# Pairing a minibinder with an Lrp/AsnC regulator, mutation by mutation

The target is an Lrp/AsnC family transcriptional regulator from Alphaproteobacteria, possibly just one domain of it.

Target sequence: MALVFVQFRCTPGTTYAVADAIWDREVVSEMYSTSGDYDLIAKVYIPDDQDSGHYLSSKLFDIPDIQRTLTTMTFKAF

The site follows a target strand, T69 to K76, into the tail residues A77 and F78. It also takes in a helix carrying S52, G53, H54 and S57, and loop residues D51 and F61.

Starting minibinder: DDDDDTKSVRITLIDRNGNTKTFDASGSSANPTATATIEFDNPGGPDITVEVEVEFDPDEGLVLITLDMNDIDSVTAERID

Predicted complex (target, then binder):
Amino acid sequence: MALVFVQFRCTPGTTYAVADAIWDREVVSEMYSTSGDYDLIAKVYIPDDQDSGHYLSSKLFDIPDIQRTLTTMTFKAF
Amino acid sequence: DDDDDTKSVRITLIDRNGNTKTFDASGSSANPTATATIEFDNPGGPDITVEVEVEFDPDEGLVLITLDMNDIDSVTAERID
Repeated sequence: MALVFVQFRCTPGTTYAVADAIWDREVVSEMYSTSGDYDLIAKVYIPDDQDSGHYLSSKLFDIPDIQRTLTTMTFKAF
Repeated sequence: DDDDDTKSVRITLIDRNGNTKTFDASGSSANPTATATIEFDNPGGPDITVEVEVEFDPDEGLVLITLDMNDIDSVTAERID
């Protein structure tokens, strides 16, 4: 499992609906509301046999009203 | 005395068209962040431009890579020996 953090900027007024849709995809372990440029942050574990961008886009990024995302990948490289 | 805590990784991005770009990044406890701008040709549309932030945490052995994944299918990082 790869650990990834994704921030979402939602169309104004849609954040609860987007959050519900994200939860319903059953890929997020934790999620929180944020302030500033993004509205939500989610903690996602990606299976090791999946491309990270393909997994995220197929599972999460097709949800309506997501305007922008920012993804932080973690690698145990050393 | 701590000059050997500099770490390097080779980062490979694959865009949604299957095109691959590879670049190297280095960091240390004193200078833990590197940035890169990576461009992919995108026939039939605007070029794909990705700004990548790389953060090194040598004490934890981690590399954190931050980018907009809208047009990116895959990000991998490999220690450079």

This 81-residue binder hydrogen-bonds its fifth strand to the target strand, backbone to backbone, while its sixth strand reaches the helix. Structures and binding changes here all come from computation, not measurement. Every mutation is in the binder, and each variant is compared with its parent, the best design so far.

## 1. L67E + A77E

L67E + A77E is predicted to weaken binding sharply. In the parent, binder L67 pairs its backbone with target T71, and binder A77 rests against target F75. The variant has no reliable bound pose. Partly burying a charge could be costly at either position, though their effects can't be separated.

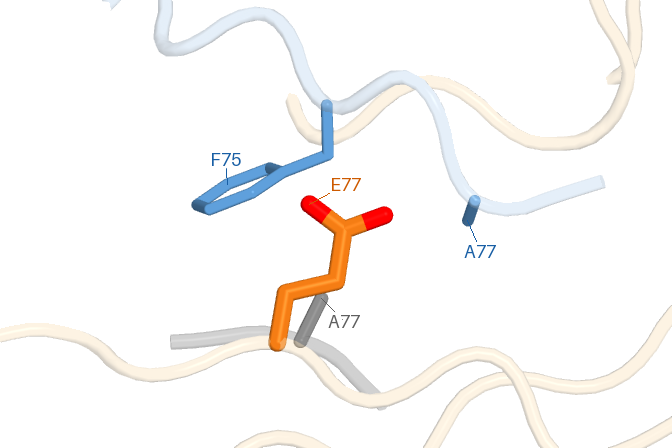
Binder A77E overlaid on the parent's pose near target F75 and A77, with the old side chain gray, the new one orange and target residues blue. Here and below, any dashes link polar atoms that lie close in one sampled model; a bond that most other predictions lack is treated as absent in the text.

## 2. D59G + D73E

D59G + D73E ranks far lower than the parent. Binder loop position 59 has no consistent target contact either way. In strand 6, D73 makes backbone hydrogen bonds to target G53 and H54, but E73 keeps only the latter. Binder E60 also loses its bond to target K76, and binder M69 leaves target S52. The longer acid or the more flexible glycine could be responsible.

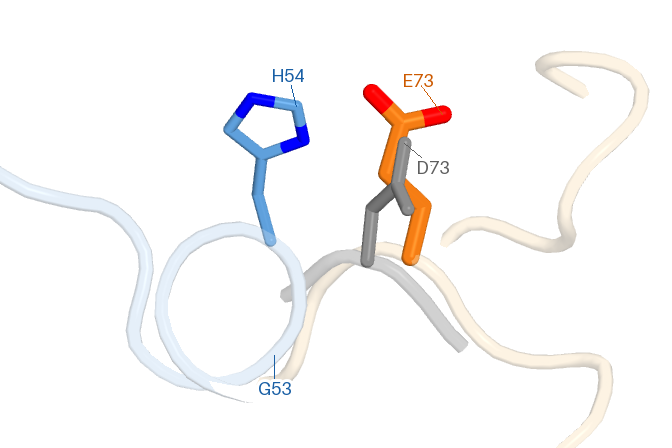
Binder D73E beside target G53 and H54.

## 3. K7L + L62Q

With K7L + L62Q, predicted binding is essentially unchanged. In binder strand 1, K7 lies against target F78, which L7 only grazes. In strand 5, Q62 contacts target K76 as L62 did, suggesting this position tolerates a polar residue. Binder M69 gains target M73, while binder F56 and E60 lose their contacts. The parent stays.

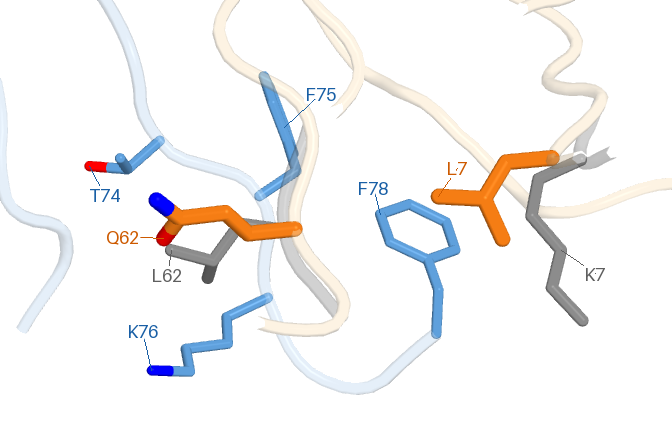
Binder L62Q and K7L with target T74, F75, K76 and F78.

## 4. V63T + L64P

V63T + L64P is expected to be a much weaker binder. Both positions sit in the pairing strand: binder V63 bonds to the backbone of target F75 and touches F78, while binder L64 covers target T72 and T74. No dependable pose emerges. Proline lacks a backbone NH and distorts strands, making it a likely cause, although threonine also brings a hydroxyl into a hydrophobic patch.

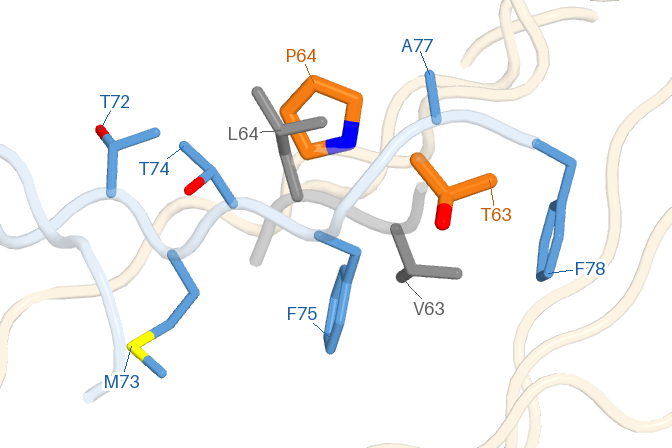
Binder V63T and L64P along target T72 to F75, A77 and F78.

## 5. G61M + S74Y

G61M + S74Y is predicted to bind worse. Binder G61, in strand 5, makes backbone hydrogen bonds to target A77 and F78. Methionine trades both for packing against F78, and neighboring E60 loses its bond to target K76. Binder position 74 touches target D51 as serine or tyrosine. Glycine may let the backbones approach closely, but the tyrosine could share the blame.

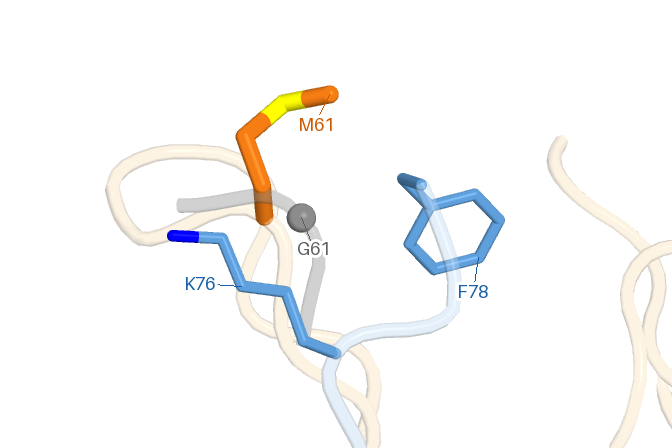
Binder G61M near target K76 and F78.

## 6. K7R + I72L

K7R + I72L ranks about level with the parent, which is kept. Binder R7 leans on target F78 just as lysine did. At binder loop position 72, isoleucine brushes target G53, and leucine brushes G53 and S57. Both swaps preserve the chemistry, and the contacts hardly change.

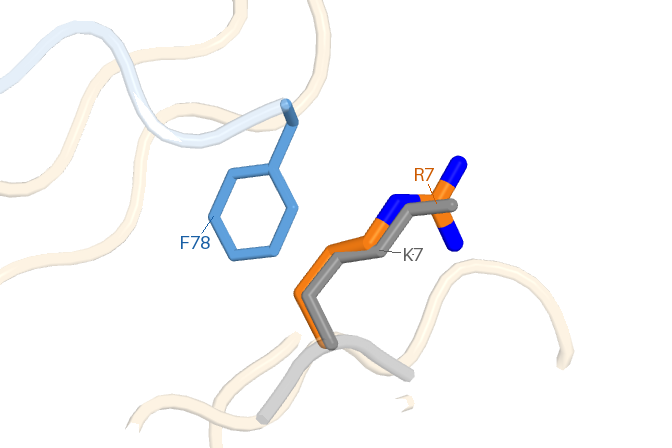
Binder K7R next to target F78.

## 7. M69Y

M69Y alone is predicted to weaken binding greatly. Binder M69 reaches from the loop after strand 5 to target S52 and T71, between helix and strand. Tyrosine keeps T71 but exchanges S52 for G53 and M73. Its rigid ring probably fits this space less well than a slim, flexible methionine.

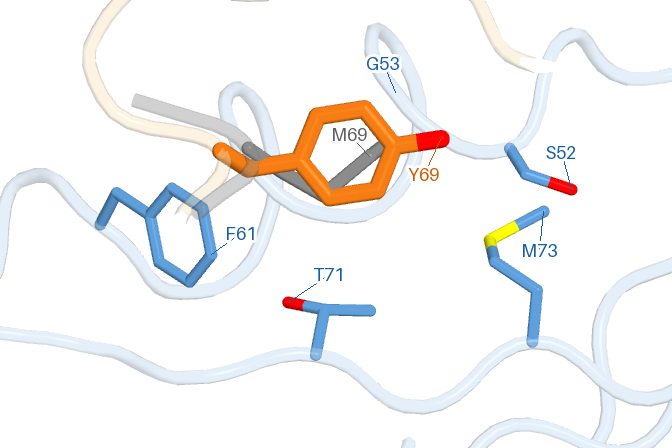
Binder M69Y among target S52, G53, F61, T71 and M73.

## 8. D5E + D73R

D5E + D73R is predicted to strengthen binding and becomes the new parent. Binder position 5 has no lasting target contact before or after. R73 keeps the backbone bond to target G53, gives up the one to H54 and now lies against target D51. Replacing a negative charge with a positive one near that aspartate plausibly helps, though no salt bridge appears and D73R is never tested alone.

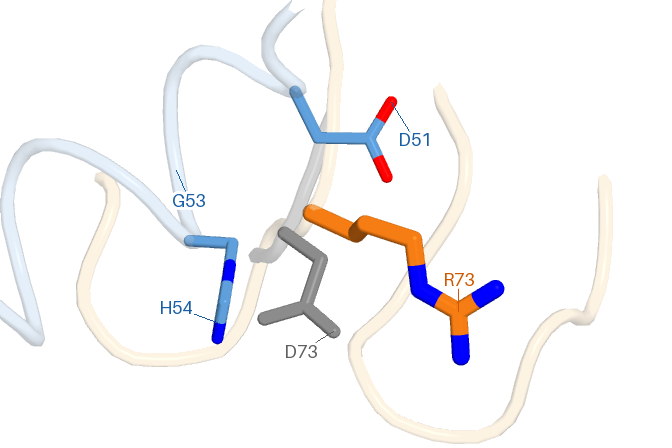
Binder D73R with target D51, G53 and H54.

## 9. D68W

D68W is expected to bind far worse than its parent. Binder D68, in the loop after strand 5, only skims target R68, T69 and L70. Tryptophan presses against R68 and L70, so the added contact doesn't explain the drop. Perhaps aspartate supports the loop's shape or complements the target arginine's charge.

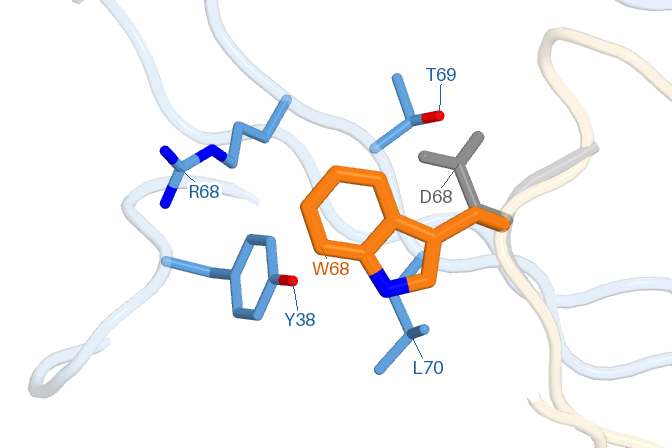
Binder D68W near target Y38, R68, T69 and L70.

## 10. M69D

M69D ranks far lower. In this parent, binder M69 touches target S52, F61 and T71. Aspartate retains F61 and T71, even hydrogen-bonding to the threonine, but loses S52. Binder R73 also leaves target D51, while binder T66 and V75 gain packing. Together with M69Y, this suggests the spot favors a long, flexible, nonpolar side chain.

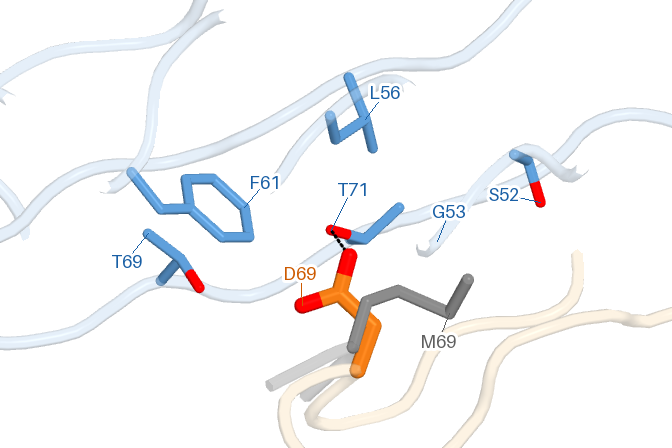
Binder M69D among target S52, G53, L56, F61, T69 and T71.

## 11. L62E + L64A

For L62E + L64A, the prediction is weaker binding. Binder E62 keeps leucine's contact with target K76 and adds a salt bridge. But where binder L64 sat against target T72, alanine hardly reaches T72, M73 or T74. Binder V63 also loses target F78, though T66, M69 and V75 gain contacts. An exposed salt bridge may be too little to offset the lost leucine packing.

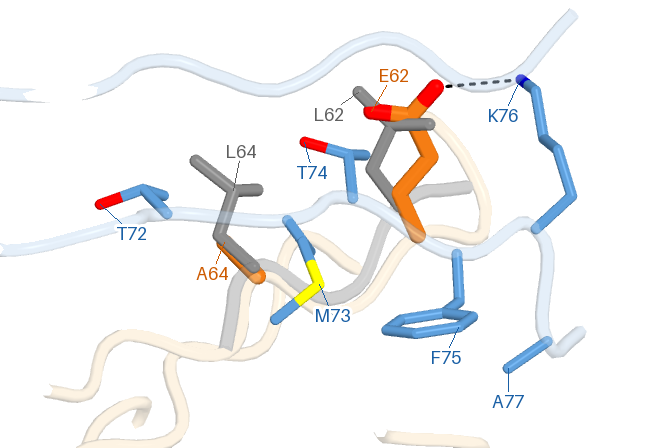
Binder L62E and L64A along target T72 to A77.

## 12. V63L

V63L is predicted to bind better and is carried forward. Like valine, binder L63 bonds to the backbone of target F75 and contacts F78, but it also packs against F75. One extra carbon seems to let it engage both phenylalanines. The gain comes even though binder V75 and A77 lose target F75, and binder E60 loses its bond to target K76.

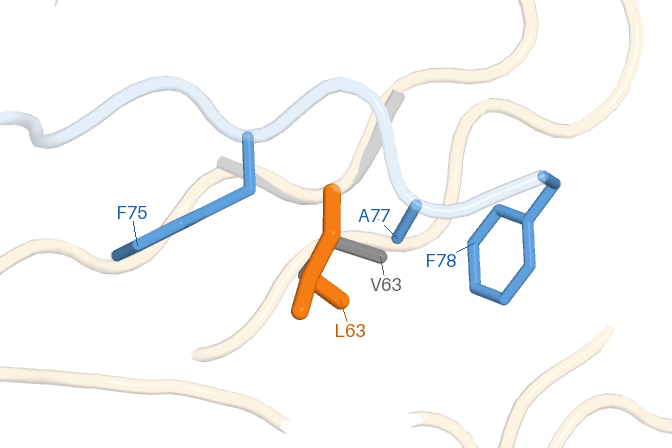
Binder V63L with target F75, A77 and F78.

## 13. L64V + L67N

L64V + L67N is expected to be a far weaker binder than the new parent. There, binder L64 rests on target T74, and binder L67 pairs with the backbone of target T71. The variant finds no convincing pose. Valine shortens one side chain and asparagine, a poor strand former, makes the other polar; either could unsettle the pairing.

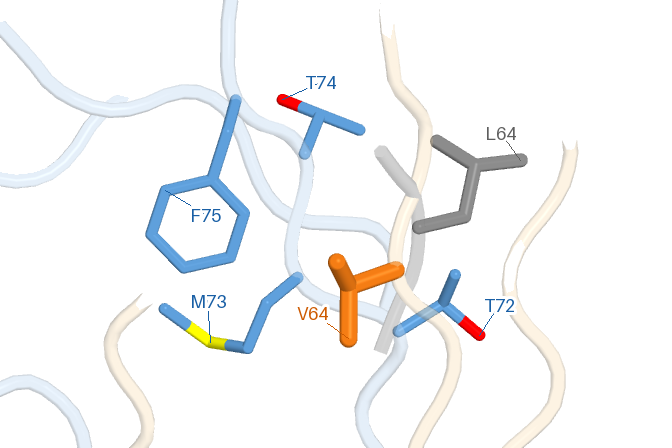
Binder L64V facing target T72, M73, T74 and F75.

## 14. F56L

F56L is predicted to weaken binding. Position 56, in binder strand 4, touches target F78 with either side chain. With leucine, however, binder G61 loses both backbone bonds to the target's tail and binder L62 leaves target K76, while binder L64 and A77 gain contacts. The larger aromatic ring may hold the tail in position for pairing.

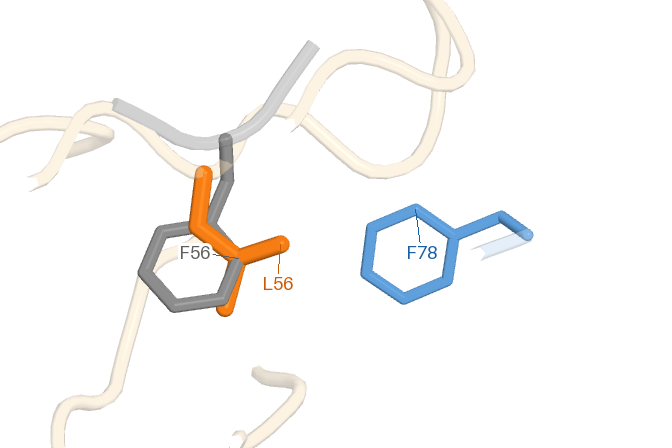
Binder F56L against target F78.

## 15. L63M

L63M ranks lower than the parent. Methionine keeps the backbone bond and packing with target F75, but touches target A77 instead of F78. Binder V9 and R79 lose F78 too, while binder A77 regains target F75. Leucine's branched tip appears to suit the two rings better than either a linear methionine or a shorter valine.

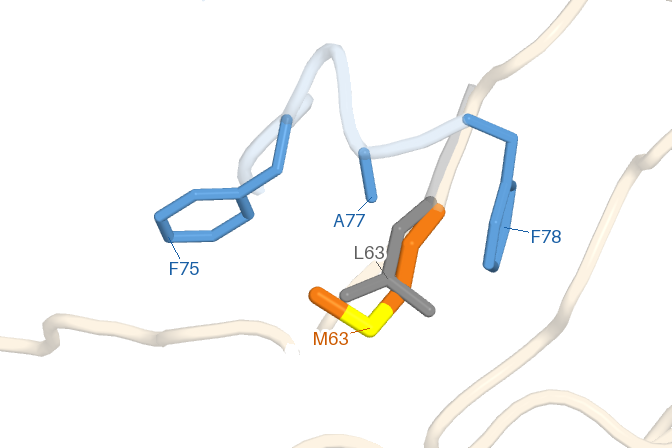
Binder L63M with target F75, A77 and F78.

## 16. P58V + I65S

P58V + I65S is predicted to bind much worse. Binder loop residue P58 only grazes target F78, whereas I65, in the middle of strand 5, bonds to the backbone of target M73 and packs against F75. The variant's pose is too uncertain to read. Serine removes hydrophobic bulk and favors strands less, a plausible cause, but losing the proline could also reshape the loop.

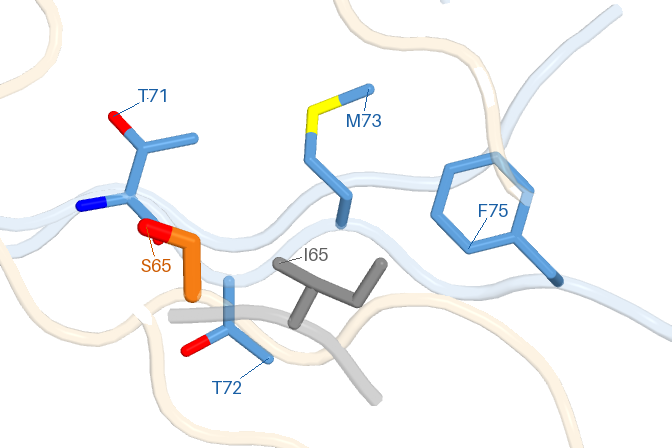
Binder I65S overlaid on the parent's pose near target T71, T72, M73 and F75.

## The best design

Variant 12 is the best overall, carrying D5E + V63L + D73R. It ranks far higher than the starting design, and its interface is predicted with confidence.

Final sequence: DDDDETKSVRITLIDRNGNTKTFDASGSSANPTATATIEFDNPGGPDITVEVEVEFDPDEGLLLITLDMNDIRSVTAERID

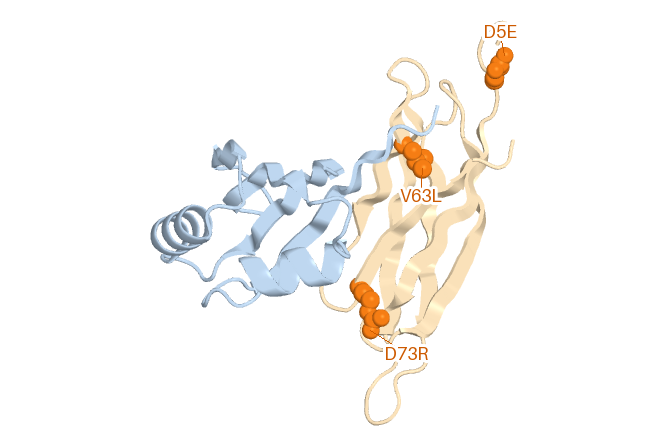
The final complex, with the target pale blue, the binder pale orange and side chains that differ from the start as orange spheres.

## What this target wants

The predictions favor an intact pairing strand, with binder positions 61, 63, 65 and 67 bonding to the target's backbone from F78 back to T71. Hydrophobic side chains surround target F75 and F78, and single mutations support leucine at binder 63 and phenylalanine at 56. Paired mutations suggest, less firmly, keeping glycine at 61, isoleucine at 65 and leucine at 64 and 67.

Toward the target helix, the predictions favor methionine at binder 69, aspartate over tryptophan at 68, and probably arginine at 73, beside target D51. Binder positions 7, 62 and 72 look more forgiving.

The changes to avoid, on these predictions, are proline or small polar residues in the middle of the pairing strand, a ring or an acid at 69, and substitutions that trade hydrophobic fit or backbone pairing for an isolated new contact.